# Side chains at a minibinder's interface with glucosamine 6-phosphate N-acetyltransferase

A lysine on a loop, just ahead of a helix, marked the binding site on the target, glucosamine 6-phosphate N-acetyltransferase from Chlamydomonadales. The binder was a 94-residue minibinder that met this site with its β-strands. All structures and binding effects described here were predicted by computer, and none was measured in a laboratory.

Target sequence: MEYAIRLLDTSDYEKGYLKLLSQLTTVGDISEETFKARVEEMRSMKSYFIHVIEDTEKEKIIGTASLIIELKFIHGCSKIGHIEDVVVDSTYRGLKLGQKLIDSLVERSRAEGCYKTILDCAESNSGFYEKCGFKKKEIQMVQYHD

Starting binder sequence: DYPVLGYQNVTFNVNEDYSVSVYVDIFKRRGRYMSRIVVYLYNRKTGRFKYLEHQETSKDVVIINADGARITIRREKDRASVEVEFQGRTFRRR

The two are predicted to dock like this:
Amino acid sequence: MEYAIRLLDTSDYEKGYLKLLSQLTTVGDISEETFKARVEEMRSMKSYFIHVIEDTEKEKIIGTASLIIELKFIHGCSKIGHIEDVVVDSTYRGLKLGQKLIDSLVERSRAEGCYKTILDCAESNSGFYEKCGFKKKEIQMVQYHD
Amino acid sequence: DYPVLGYQNVTFNVNEDYSVSVYVDIFKRRGRYMSRIVVYLYNRKTGRFKYLEHQETSKDVVIINADGARITIRREKDRASVEVEFQGRTFRRR
């Protein structure tokens, strides 16, 4: 079985990208036109790198993770990478695809000139990210705006 | 699932085009150290990658020969070292 890791493309709507994301959290009913418009919006910002893993034989998206570049003044106008929305298809467990995704985004973060890469995760997932080279550092604080 | 007691995760850029990624998780089953091993060959120019190996074993030395690579994995308790030989070159992580 052969895979490909690459940037998200608008054709991935037809390869089950949103169905994969629904394994992570609520996605809702997103039309193809709405999907394409959001992809174009993200591209115009030039700070979003969404990686996908495709099962090339099935033409199915089976993993994804997003990197957002945050610009800073500190450290001499530096950059950091922020990883979000990590999911691997539950039927593809035990294949180290999650680690491959994270490694690919850390590599891209470094290539973009970021001095560090950060993320937030549930405590139950900290062991996975530690194997990817991350260390526990700080606590996420959230305020919901309903 | 068994708790992961140790691990080794390494990627070697074995030439201009290819990387070999070796992932070893170490756990215990019925008091015996076990390794779960996954090895990928990755083409950096195309983004395509495929399995060279996927196994679970109690062996403390595993040698994998695939696609022109020789991968040696040595486990000592909860630690593992990895050696990859490819086209006359050797890459190591302890």

That lysine, the target's K96, lay against the binder's Y23, D25 and V38. Nearby, the binder's fourth strand paired with the target's N-terminal strand. Each mutant was made from the working design, meaning the best binder so far, and compared with it.

Mutant 1 changed Y to F at position 23, on the binder's second strand, where tyrosine rested against target K96 and Q99. By the model's reckoning, it was a weaker binder than the starting design. No reliable bound arrangement emerged, so a role for the missing hydroxyl, perhaps in suiting these polar neighbours, could only be inferred.

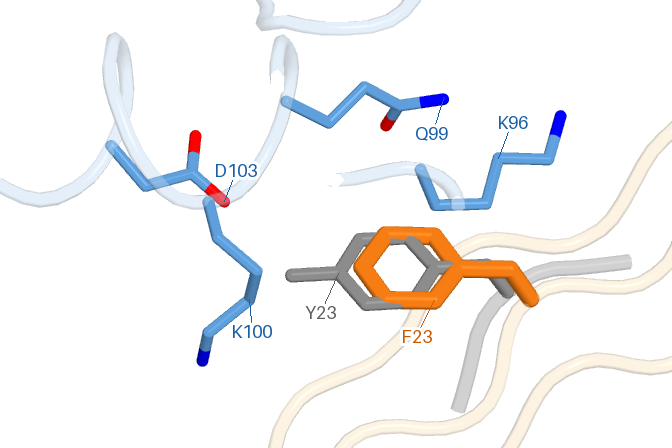
Y to F at position 23, with the old side chain in gray, the new one in orange, and target K96, Q99, K100 and D103 in blue. Here and below, any dashes link polar atoms that lie close in one sampled model; only those that persist from model to model count as bonds in the text.

Mutant 2 changed Y to R at position 42, a third-strand site touching target I5 and K100. The predicted strength of binding persisted, and tyrosine stayed. Arginine formed a salt bridge with target E107, and binder S21 gained a hydrogen bond to target K100. However, arginine left I5 and brought its positive charge close to K100, which may have cancelled those gains.

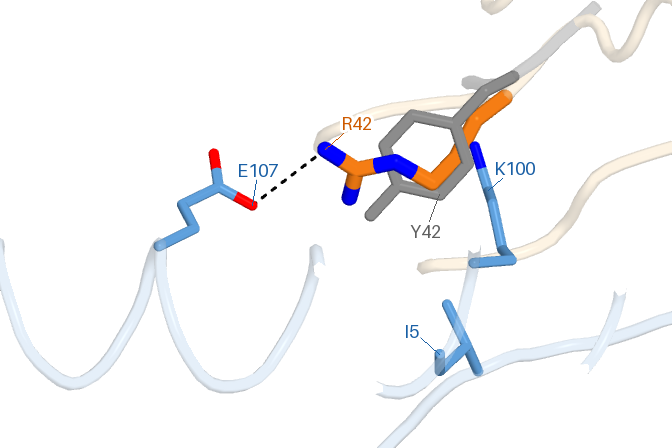
Y to R at position 42, with target I5, K100 and E107.

Mutant 3 changed Y to L at position 51, on the fourth strand, where the ring lay against target Y3 and L95. Set against the working design, it was predicted to bind far better, and it took that design's place. Leucine made a backbone hydrogen bond with target M1, while binder Y40 gained packing against target Y3. The smaller side chain probably let the paired strands settle together.

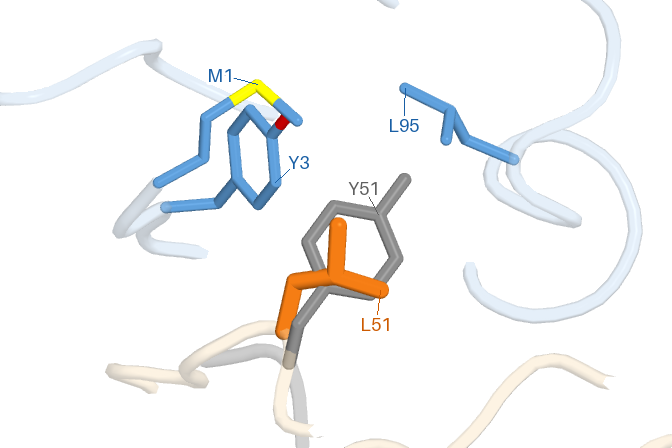
Y to L at position 51, with target M1, Y3 and L95.

Mutant 4 changed V to E at position 4, a loop residue that only grazed target K131. The model suggested that affinity remained where it was, and the mutation was not kept. Glutamate formed a salt bridge with K131, but binder Y42 lost contact with target I5. An ion pair at an interface's edge may barely repay the cost of displacing water.

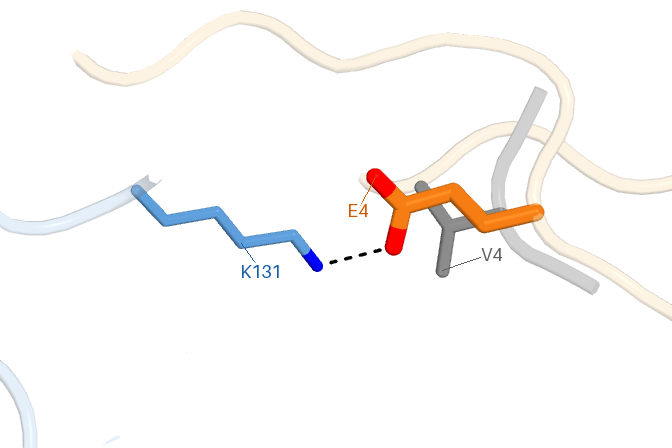
V to E at position 4, with target K131.

Mutant 5 changed F to I at position 49, on the fourth strand, where phenylalanine nestled among target Y3, A4, I5, I53, L97 and K100. The model judged it a weaker binder than the working design. Isoleucine kept the backbone hydrogen bond to Y3 but no longer touched A4, I53 or L97. It was apparently too short to fill this largely hydrophobic pocket.

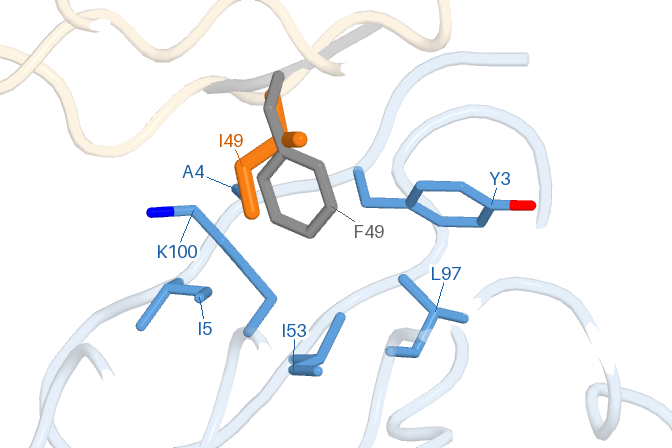
F to I at position 49, with target Y3, A4, I5, I53, L97 and K100.

Mutant 6 changed V to M at position 38, on the third strand, against target L95 and K96. Computed binding strength shrank sharply. Methionine touched the same residues, though binder H54 lost its contact with L95. The longer chain may have crowded the target's loop, but the contacts alone did not explain so large a drop.

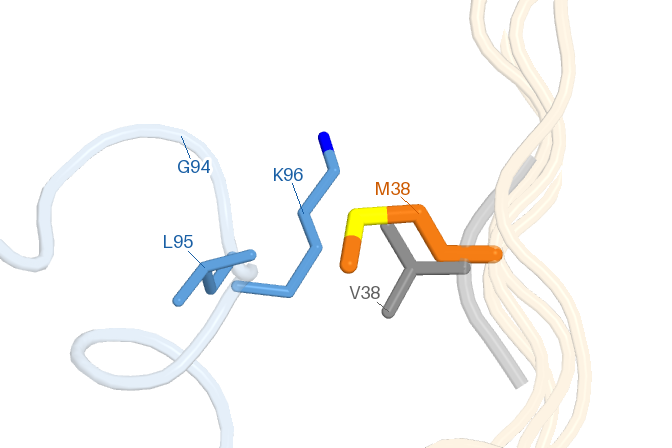
V to M at position 38, with target G94, L95 and K96.

Mutant 7 changed R to K at position 48, where the fourth-strand arginine formed a salt bridge with target E2 and touched target T56. In the predicted comparison, mutant and working design were equivalent, so arginine stayed. Lysine gave up those contacts and merely brushed target Y3 and A4, while binder K50 came against E2. The salt bridge therefore seemed dispensable.

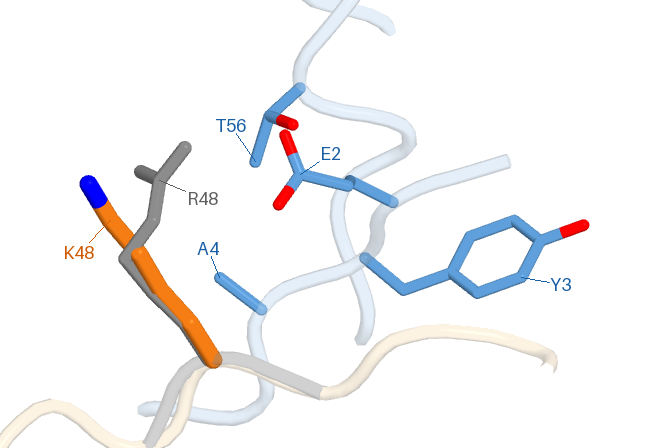
R to K at position 48, with target E2, Y3, A4 and T56.

Mutant 8 changed Y to R at position 7, where the first-strand tyrosine leaned on target K131. The model put affinity lower than before. Arginine still touched K131 but placed like charges together, and binder D25 lost its salt bridge to that lysine. Repulsion probably disturbed the neighbouring ion pair.

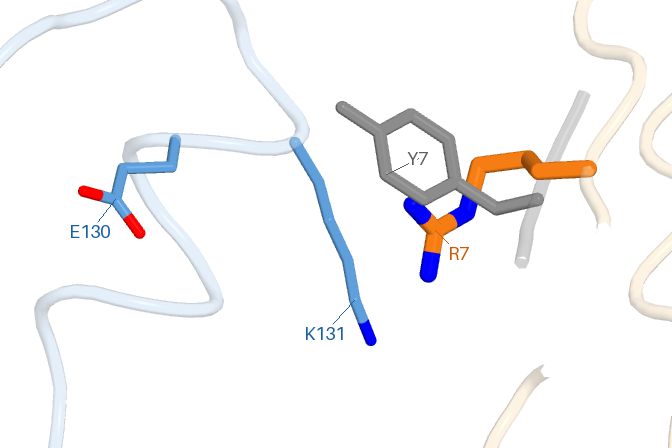
Y to R at position 7, with target E130 and K131.

Mutant 9 changed Y to R at position 23, replacing the ring that lay along target K96 and Q99. By the model's reckoning, it was a far weaker binder than the working design. It could not be placed on the target with confidence. Losing the flat ring and adding positive charge among the target's lysines were plausible causes.

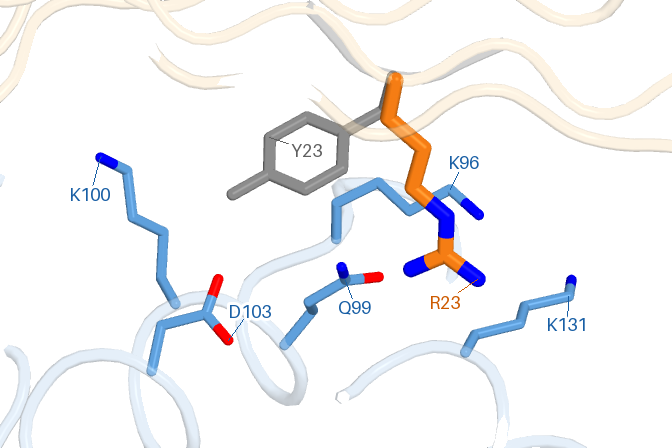
Y to R at position 23, overlaid on the earlier design's pose, with target K96, Q99, K100, D103 and K131.

Mutant 10 changed L to F at position 51, where leucine's backbone was hydrogen-bonded to target M1. Predicted binding strength fell steeply. Phenylalanine lay against target Y3 and L95, as tyrosine once had. The bond to M1 disappeared, and binder Y40 lost its packing against both Y3 and L95, suggesting that a ring here competed with Y40 for the same surface.

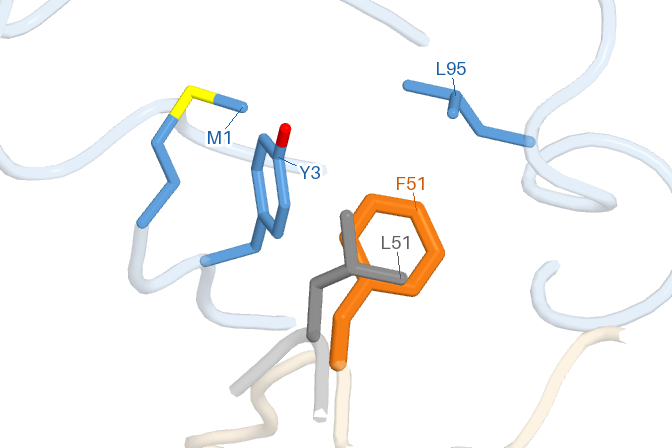
L to F at position 51, with target M1, Y3 and L95.

Mutant 11 changed L to V at position 51, again replacing the residue paired with target M1. Compared with the working design, it was predicted to bind worse. Valine touched M1 without the backbone bond, and binder Y40 again lost its packing against target Y3 and L95. Small size alone thus seemed insufficient, and leucine's length and branching probably mattered too.

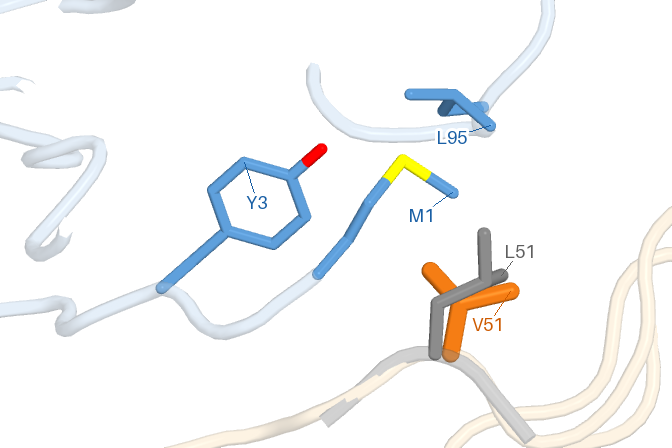
L to V at position 51, with target M1, Y3 and L95.

Mutant 12 changed V to T at position 38, where valine met target L95 and K96. The model suggested that this left affinity about the same, and valine was retained. Threonine kept the contact with K96, though not with L95. Since threonine resembles valine in shape and methionine does not, compactness appeared to count for more here than hydrophobicity.

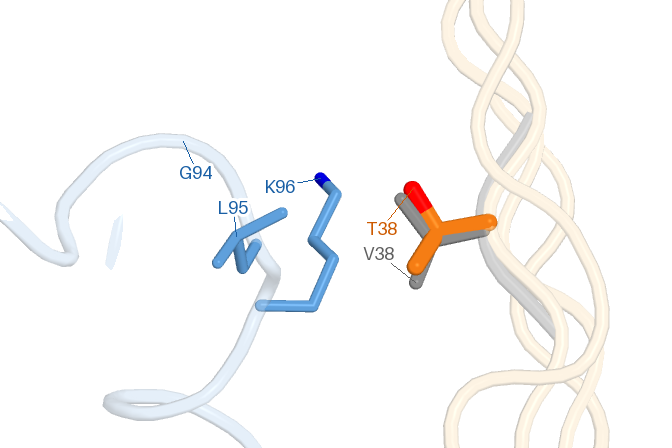
V to T at position 38, with target G94, L95 and K96.

Mutant 13 changed Y to M at position 42, where tyrosine by then rested only on target I5. The model judged it a stronger binder, and it became the working design, carrying L51 along. Methionine only skimmed target I5 and K100, while binder N9 gained contact with target Q99 and binder K50 with target E2. A slimmer, uncharged chain may have eased the fit elsewhere, but its own contacts did not explain the gain.

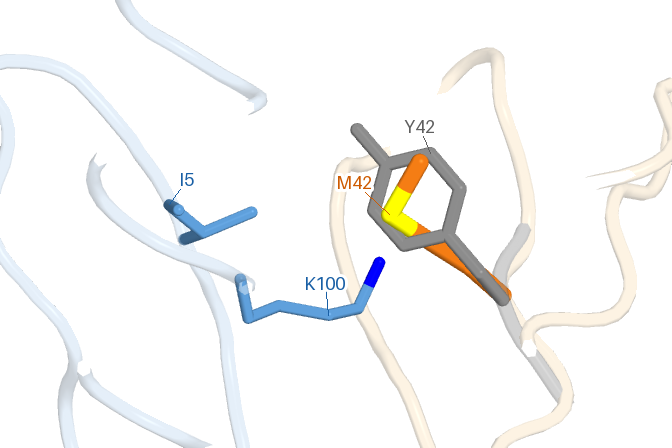
Y to M at position 42, with target I5 and K100.

Mutant 14 changed D to L at position 25, where the second-strand aspartate formed salt bridges with target K96 and K131. Modelled binding strength shrank greatly. No trustworthy complex was obtained, but the likely cause was that leucine, although similar in shape, offered those lysines no negative charge.

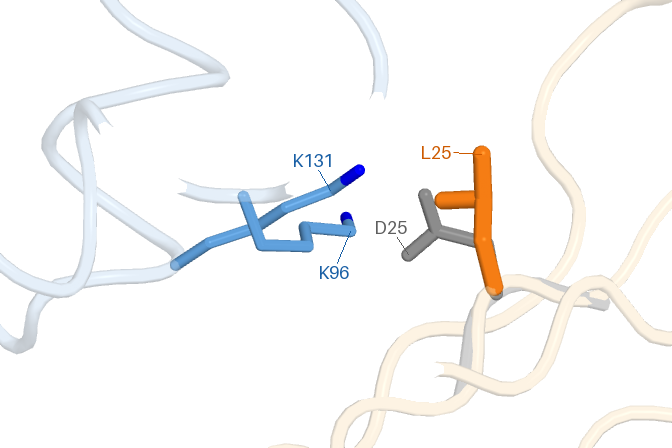
D to L at position 25, overlaid on the earlier design's pose, with target K96 and K131.

Mutant 15 changed D to F at position 25, putting a ring where the carboxylate had joined target K96 and K131. Against the working design, its predicted binding was far worse. Its placement was again uncertain. A broader nonpolar surface apparently could not substitute for the charge either.

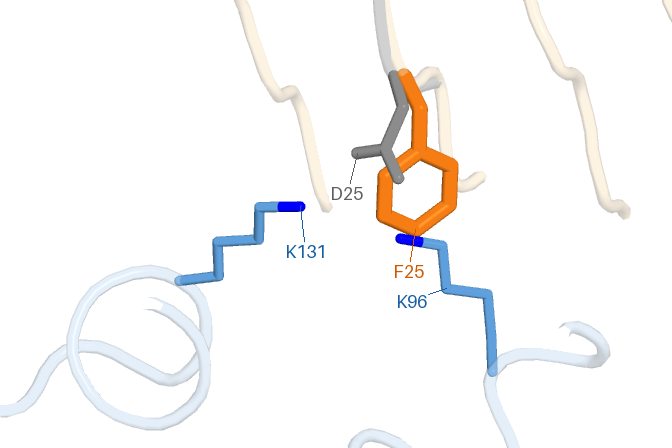
D to F at position 25, overlaid on the earlier design's pose, with target K96 and K131.

Mutant 16 changed S to D at position 58, in a loop position with no lasting target contact. The model left affinity where it was, and serine stayed. Aspartate found no steady partner either, which probably explained the indifference. Binder R48 lost its contacts with target E2 and T56, again at no apparent cost.

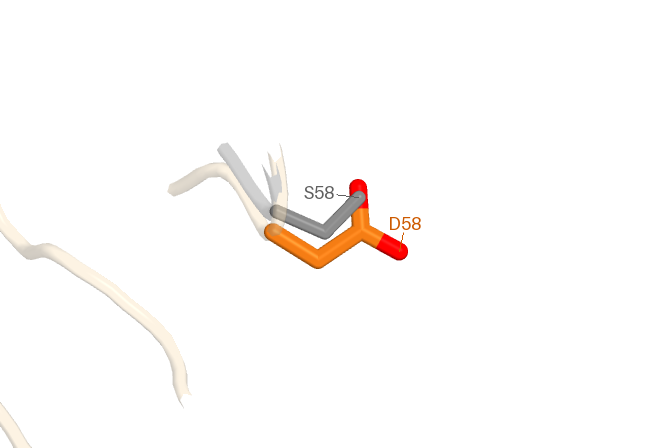
S to D at position 58, with no target residue near enough to be drawn.

The best design overall was mutant 13, which combined Y to L at position 51 with Y to M at position 42. It was predicted to bind far better than the start, and its interface was modelled with confidence.

Final binder sequence: DYPVLGYQNVTFNVNEDYSVSVYVDIFKRRGRYMSRIVVYLMNRKTGRFKLLEHQETSKDVVIINADGARITIRREKDRASVEVEFQGRTFRRR

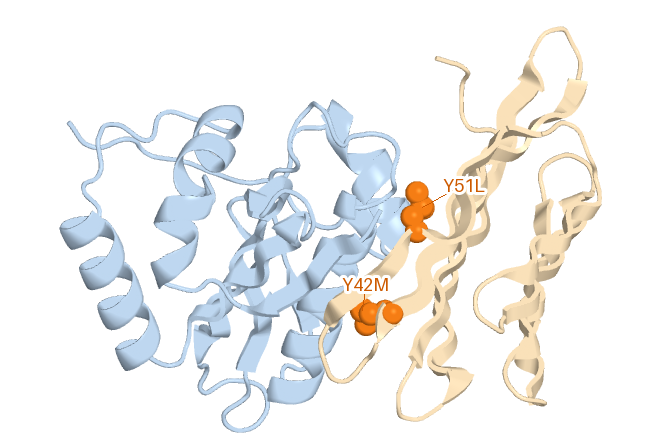
The final complex, with the target in pale blue, the binder in pale orange, and the side chains changed at positions 42 and 51 as orange spheres.

The predictions favored a binder that met the target's K96 and K131 with a negative charge at position 25, flanked by tyrosines at positions 7 and 23. Along the paired strands, they favored phenylalanine at binder position 49 to fill the hydrophobic pocket, and leucine at 51, which went with a backbone bond to target M1 and closer packing by binder Y40. Binder position 38 suited a compact, branched residue, and position 42 did best with methionine, while positions 4, 48 and 58 tolerated the mutations tried. The changes to avoid were positive charge at 7 or 23, loss of the hydroxyl at 23, nonpolar residues at 25, a long chain at 38, a shorter one at 49, and either a ring or valine at 51.